# Side-chain replacements in a nanobody modelled against coral dynein light chain roadblock

The target was dynein light chain roadblock, a small subunit of the dynein motor, from stony corals (Scleractinia).

Target sequence: MAERATGEVKDVLKRIEDHENVVGVIIVDKDGQAIHSTLDAMETSYYIQHCSTLTAIARSTIRETDPTDDIQFFRIRTKKFEIMLAPERDYLLIVLQNIKTAGKFP

Starting nanobody: QVQLVESGGGLVQAGGSLRLSCAASGFTGIINYMAWYRQAPGKEREWVAAIILKSGSTKYADSVKGRFTISRDNAKNTVYLQMNSLKPEDTAVYYCYVIAISDYWGQGTQVTVSA

Structure prediction before any mutation:
Amino acid sequence: MAERATGEVKDVLKRIEDHENVVGVIIVDKDGQAIHSTLDAMETSYYIQHCSTLTAIARSTIRETDPTDDIQFFRIRTKKFEIMLAPERDYLLIVLQNIKTAGKFP
Amino acid sequence: QVQLVESGGGLVQAGGSLRLSCAASGFTGIINYMAWYRQAPGKEREWVAAIILKSGSTKYADSVKGRFTISRDNAKNTVYLQMNSLKPEDTAVYYCYVIAISDYWGQGTQVTVSA
């Protein structure tokens, strides 16, 4: 998947970014550089730094429990928003989402 | 850029000892999990030992318990594998491994244990 043509990645990104609750998408390479971001430079740098640390701790926690296991993705929901983190073979996908409020209609 | 630099491999007689080292640099955020894997010719890469850098907690494969010790020097971002009582079946390329944004592997260092 990650080794495939850039066109397939762009199509997946577009579908993610078009979801109404998504407010940010960042893809980070193995050297910690943004290869895609829908956020400004300051926000991008902020989330890369912190999400890289969160991912390293989360993966190490699972490996400490079972050294043959690994995380496929994880979500952190706060009172205000949700972060989804998916470590892929060659990059880290970061998705920021607003929390959908149940029962609220215009 | 991200680098893992291994050293300390070589040829040793059965019953002997070697100490491997792996220095890590260039990572974004922190690193917390470092491990050693090994791969003998014609076999799959297998996990050997791991250390959690923040806590110092260690784990070992059954085949090396009591003979190998993984340790850390956090000031140098370096881990070590002290290999004692070496056996011919320990012959392999030993790889340093870090898990963080992605999976990071060193180039490997050859360990050969002669009878």

The site combined a helical face, from Gln49 to Glu64, with loops around Lys30 and Arg89 and nearby strand residues such as Leu92. Numbering is sequential along each chain and follows no antibody scheme. All structures and binding outcomes were computed, and none was measured experimentally. Each variant was compared with the parent sequence, the best design up to that point.

## CDR3 and its neighbours on the helical face

The first variant, with aspartate in place of Ser57 and valine in place of Ile99, was predicted to be severely damaging. In the parent, Ser57 hydrogen-bonded to the target's Glu64, and Ile99 lay against the target's Arg59 and Arg63. Aspartate could repel the glutamate, and valine offers the arginines less surface, but the variant could not be placed reliably and neither replacement was isolated.

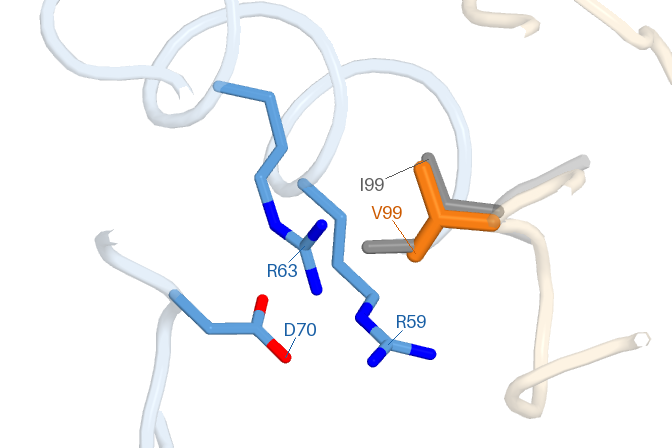
Valine in place of Ile99 near target Arg59, Arg63 and Asp70, with the old side chain gray, the new one orange and target residues blue. Each close-up shows one of several predicted models, with close polar atoms joined by dashes; the text follows the consensus of the predictions, so the two can differ.

Tyrosine in place of Ala100 lowered predicted affinity. The alanine had hydrogen-bonded through its backbone to the target's Arg59. No dependable binding geometry emerged with tyrosine, perhaps because a ring cannot fit where the main chain approaches the helix so closely.

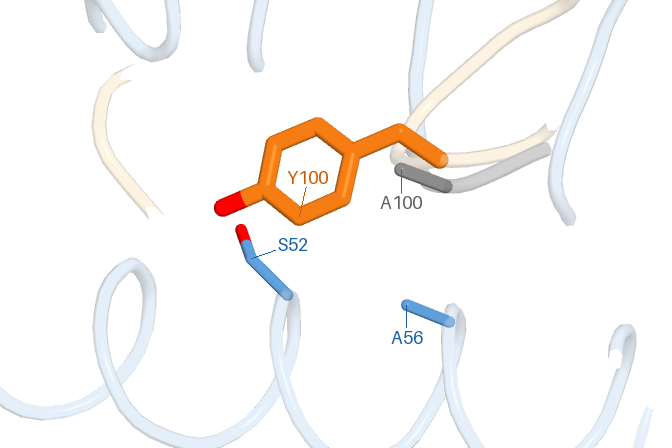
Tyrosine in place of Ala100, with target Ser52 and Ala56.

Glutamine in place of Ile101, combined with aspartate in place of Tyr104, was predicted to weaken binding greatly. Ile101 had rested against the target's Ser52 and Leu92, while Tyr104 lay along the target's Lys30 and hydrogen-bonded to its backbone. The variant's orientation was uncertain, but both replacements removed nonpolar surface, a loss that a possible attraction between aspartate and lysine apparently did not offset.

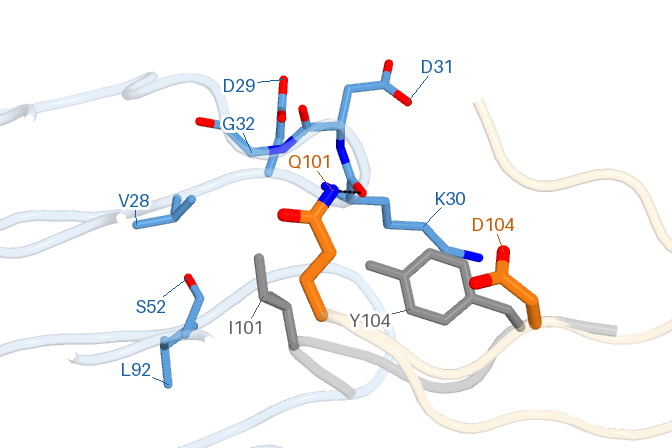
Glutamine in place of Ile101 and aspartate in place of Tyr104, with target Val28 to Gly32, Ser52 and Leu92.

Proline in place of Thr28, together with leucine in place of Ile99, was predicted to stabilize the complex. Proline kept the threonine's contact with the target's Ser52 and also reached Gly32, while leucine still met Arg59 and Arg63. The binder's Ile101 gained the target's Thr55. Its Asp103 lost a backbone hydrogen bond to Lys30, but also an unfavorable proximity to the target's Asp70. Proline may have stiffened CDR1, although the pairing obscured each residue's share. This variant became the parent sequence.

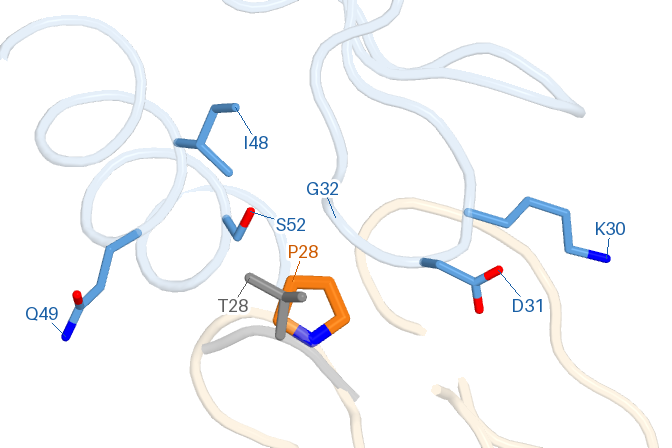
Proline in place of Thr28, with target Lys30 to Gly32, Ile48, Gln49 and Ser52.

With isoleucine in place of Leu99 and proline in place of Ala100, predicted affinity was much lower. No trustworthy arrangement remained in which to trace their contacts with the target's Arg59 and Arg63. Proline restricts the main chain and lacks an amide hydrogen, so it may have disturbed the backbone bond to Arg59, though isoleucine could also have contributed.

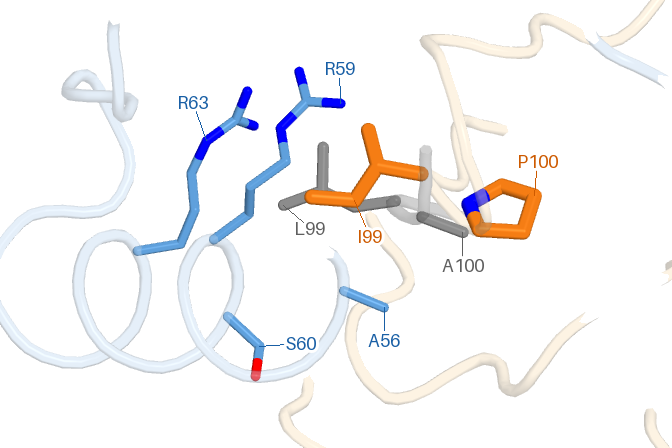
Isoleucine in place of Leu99 and proline in place of Ala100, with target Ala56, Arg59, Ser60 and Arg63.

## The patch between the helix and the target's loops

A variant with glutamate in place of Pro28 and tyrosine in place of Ser102 scored far below the parent. Ser102 had touched the target's Lys30 and hydrogen-bonded to the backbone of Arg89. The nanobody shifted, and tyrosine took over the target's Gly32 and Ser52 from Pro28, whose replacement found no lasting partner. The binder's Val2 and Ile30 lost their bonds to the target's Asp31 and Thr53. New binder contacts with the target's Pro67 evidently did not compensate.

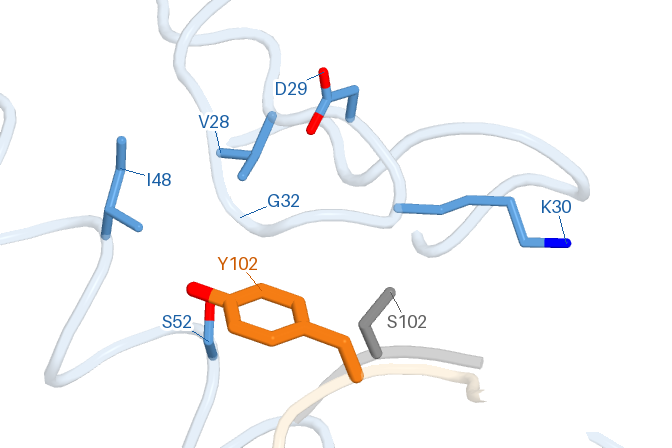
Tyrosine in place of Ser102, with the old binder superimposed on the new pose and target Val28, Asp29, Lys30, Gly32, Ile48 and Ser52 drawn.

Valine in place of Ile101 was predicted to destabilize the complex severely. Isoleucine had spanned the target's Ser52, Thr55 and Leu92, whereas the valine variant had no well-defined position on the target. Since valine is only one carbon smaller and equally nonpolar, reach into this patch probably mattered as well as hydrophobicity.

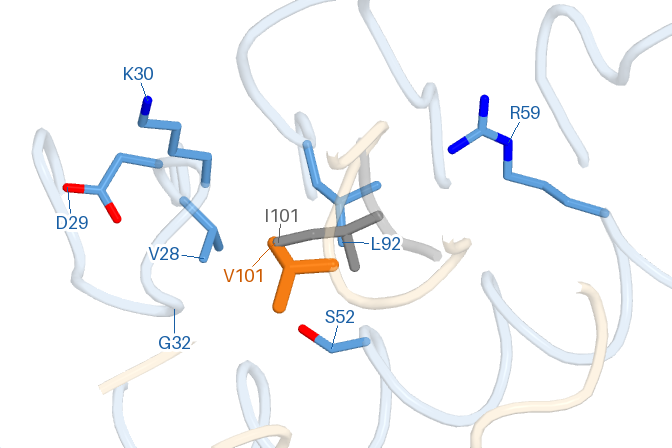
Valine in place of Ile101, with target residues including Ser52, Arg59 and Leu92.

## CDR1, CDR2 and CDR3 along the helix

Serine in place of Tyr33 and threonine in place of Ser55 together were predicted to weaken binding. Tyr33 had covered the target's Ser60 and Arg63, while Ser55 only grazed Glu64, and neither new residue held a contact. The binder's Ile30 and Ile52 also left the target's Ile57 and Glu64, although Asp103 gained a salt bridge to Arg63. Losing the ring was the likelier cause, given how little Ser55 had touched.

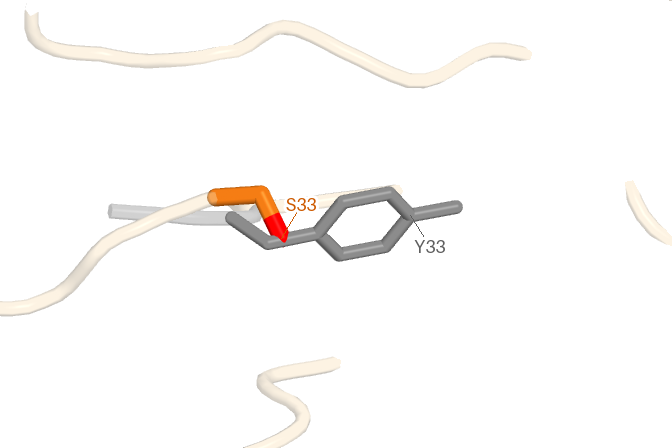
Serine in place of Tyr33, with the old binder superimposed on the new pose and no target residue near enough to draw.

Lysine in place of Ser57 with glutamine in place of Ala100 was predicted to be highly damaging. Lysine might have exchanged the serine's hydrogen bond to the target's Glu64 for a salt bridge, but the modelled complex was too uncertain to show one. Glutamine, like tyrosine earlier, may have crowded the backbone's approach to Arg59.

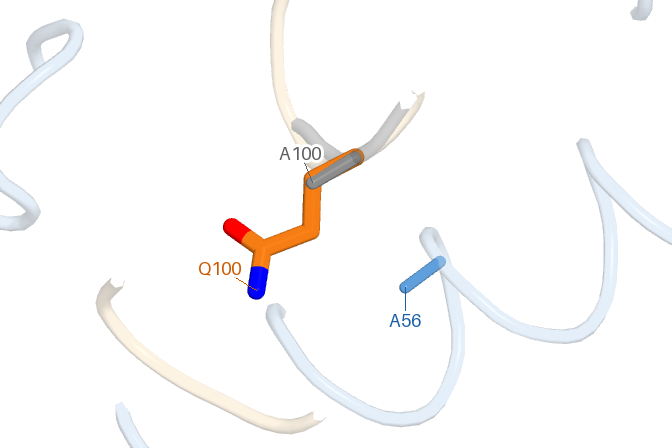
Glutamine in place of Ala100, with target Ala56.

Predicted affinity was far lower with serine in place of Ile30 and tryptophan in place of Tyr33. Ile30 had lain against the target's Thr53 and Ile57, with a backbone bond to Thr53, and serine preserved none of this. Tryptophan kept the target's Arg63 but exchanged Ser60 for Pro67. As the nanobody moved, its Val2 and Pro28 lost their contacts too. A missing hydrophobic anchor, an oversized ring or both could have driven the shift.

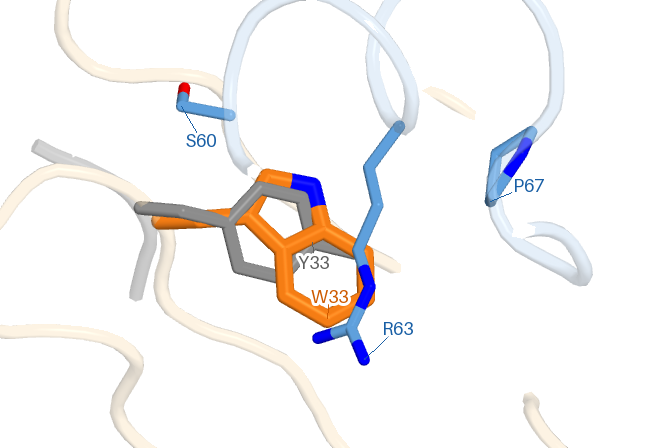
Tryptophan in place of Tyr33, with target Ser60, Arg63 and Pro67.

The variant carrying phenylalanine in place of Tyr33 and glycine in place of Asp103 scored well below the parent, by a large margin. Its placement was unresolved. Phenylalanine retained the ring that had faced the target's Ser60 and Arg63, whereas glycine abolished the salt bridge to Arg59. The lost charge was therefore the more plausible cause, although the missing hydroxyl was not excluded.

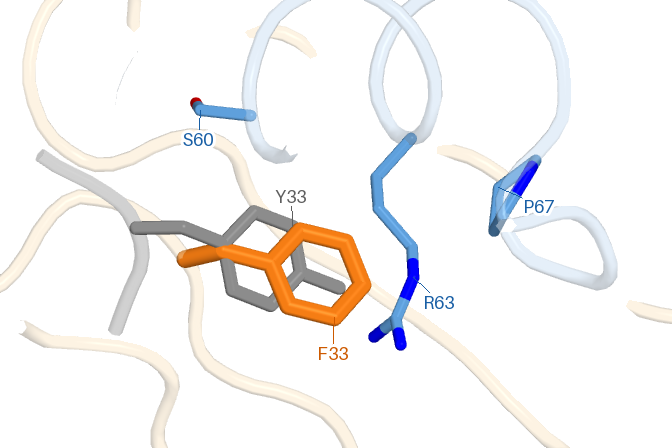
Phenylalanine in place of Tyr33, with target Ser60, Arg63 and Pro67.

Glycine in place of Ala100 was predicted to be advantageous and was carried forward. The backbone bond to the target's Arg59 persisted, and the only contact change was that the binder's Pro28 left the target's Ser52, which did not explain the gain. Removing the methyl group may have eased a tight fit near the target's Ala56, consistent with the poorer predictions for every variant with a larger residue here.

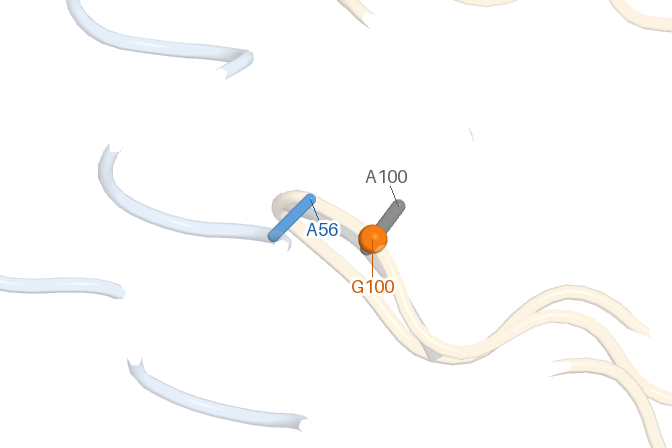
Glycine in place of Ala100, with target Ala56.

## The CDR2 edge

Serine in place of Lys54 and aspartate in place of Lys59 raised predicted affinity, and both entered the parent sequence. Lys54 had made no persistent contact, Lys59 had hydrogen-bonded to the backbone of the target's Glu64, and neither replacement engaged the target. The contacts thus offered no explanation. Reduced positive charge might suit a site containing Arg59 and Arg63, but this remained conjecture.

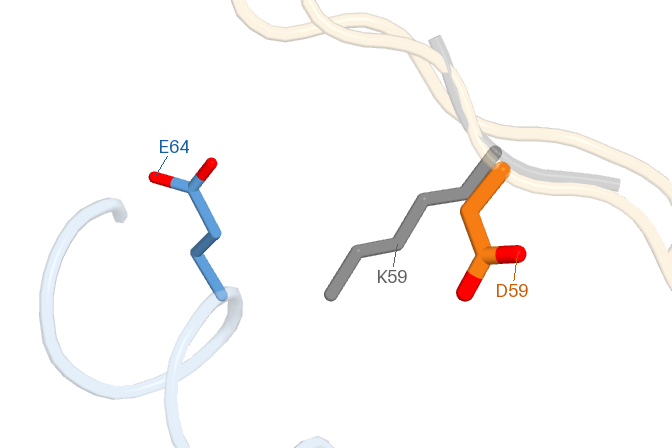
Aspartate in place of Lys59, with target Glu64.

## CDR3 at the arginine pair and the adjoining patch

Isoleucine in place of Leu99, paired with arginine in place of Tyr104, was predicted to destabilize the complex greatly. Leucine had met the target's two arginines and tyrosine its Lys30, but no credible arrangement was obtained for the variant. Arginine would replace an aromatic contact with a positive charge beside that lysine, a likely source of repulsion.

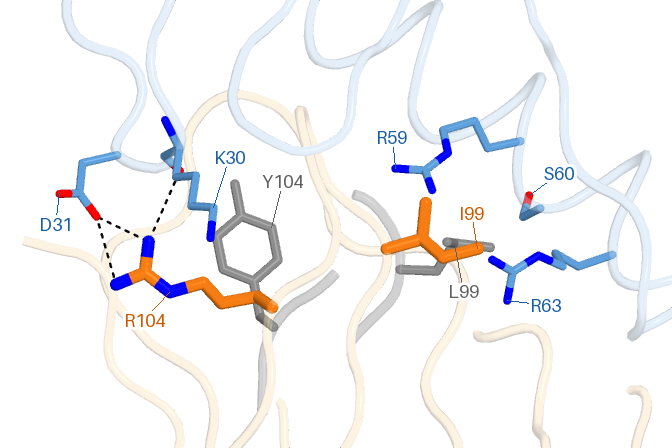
Isoleucine in place of Leu99 and arginine in place of Tyr104, with target Lys30, Asp31, Arg59, Ser60 and Arg63.

Lysine in place of Leu99 was predicted to weaken binding sharply. Its chain still lay against the target's Arg59 and Arg63, but its positive charge sat close to Arg59. The hydrogen bond to Arg63 also passed from the binder's Tyr97 to Tyr33. Repulsion most readily explained why similar packing fared so much worse.

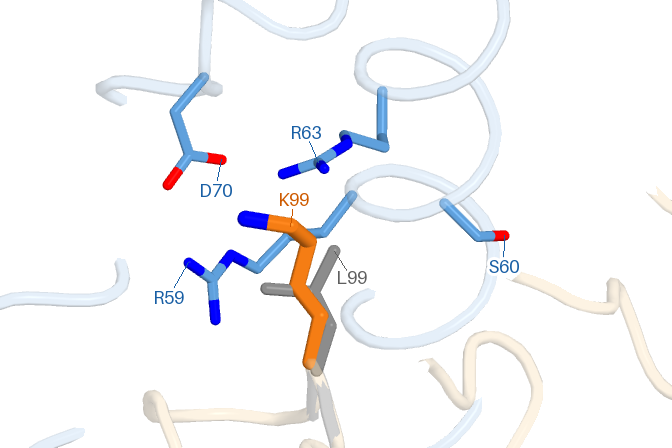
Lysine in place of Leu99, with target Arg59, Ser60, Arg63 and Asp70.

On its own, isoleucine in place of Leu99 scored below the parent. Both isomers contacted the target's Arg59 and Arg63, and the binder's Tyr97 even gained contact with Arg63, so the contacts did not account for the decline. Leucine, branching farther from the backbone, may have fitted the arginines better. The result suggested that leucine had contributed to the earlier gain with Pro28, and that isoleucine explained only part of the large loss with Arg104.

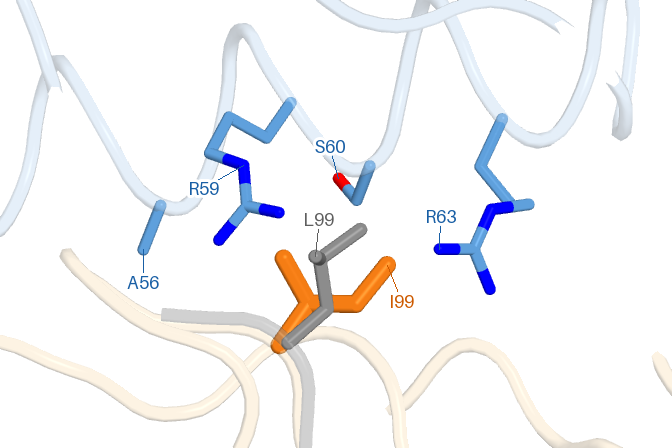
Isoleucine in place of Leu99, with target Ala56, Arg59, Ser60 and Arg63.

Leucine in place of Asn32 with tyrosine in place of Ile101 gave lower predicted affinity. Tyrosine kept the target's Ser52, Thr55 and Leu92, added Asp29 and Tyr91, and hydrogen-bonded to the backbones of Asp29 and Gly32. Leucine, however, traded the asparagine's hydrogen bond to the target's Ser60 for contact with Ile57, while the binder's Ile30 and Tyr33 lost Ile57 and Ser60, respectively. The disturbance in CDR1 may have outweighed the tyrosine's new contacts, but neither replacement was tested alone.

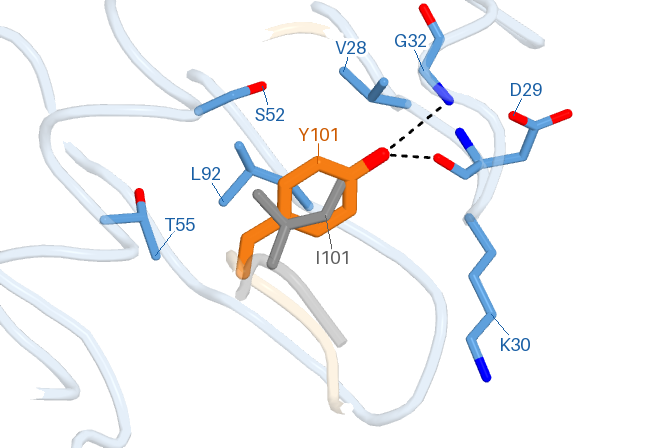
Tyrosine in place of Ile101, with target residues including Asp29, Gly32, Ser52, Thr55 and Leu92.

## The resulting interface

The best design carried Pro28, Ser54, Asp59, Leu99 and Gly100. It scored far above the starting nanobody, and its interface was predicted with confidence.

Final sequence: QVQLVESGGGLVQAGGSLRLSCAASGFPGIINYMAWYRQAPGKEREWVAAIILSSGSTDYADSVKGRFTISRDNAKNTVYLQMNSLKPEDTAVYYCYVLGISDYWGQGTQVTVSA

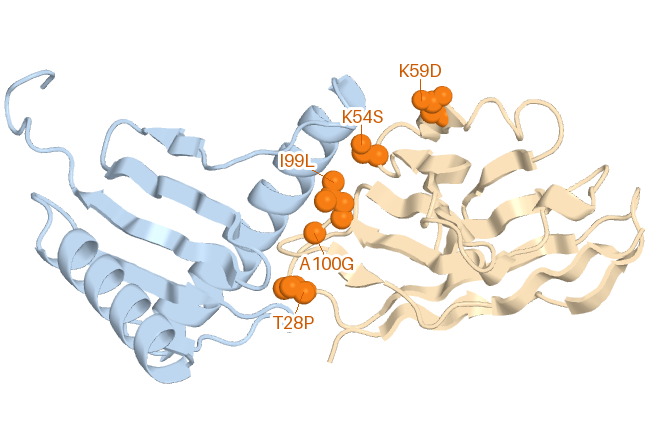
The final complex, with the target pale blue, the binder pale orange and side chains differing from the start as orange spheres.

The predictions favored a CDR3 fitted closely around the target's Arg59 and Arg63. Binder position 99 needed an uncharged, nonpolar side chain, preferably leucine, and position 100 did best as glycine. Ile101 supplied the reach to the target's Ser52, Thr55 and Leu92. The best design also retained a small polar Ser102, bonded to the target's Arg59, Arg89 and Asp90, an acidic Asp103 paired with Arg59, and tyrosines at 97 and 104 against Arg63 and Lys30.

In CDR1, the favored combination was Pro28 beside the target's Asp31 and Gly32, hydrophobic Ile30 against Thr53 and Ile57, and Asn32 and Tyr33 at Ser60, although these preferences came from paired replacements. At the CDR2 edge, both lysines were dispensable. The predictions argued against positive charge facing the basic residues, bulk at position 100, a shorter side chain at 101, and new peripheral contacts gained by displacing the nanobody from its central ones.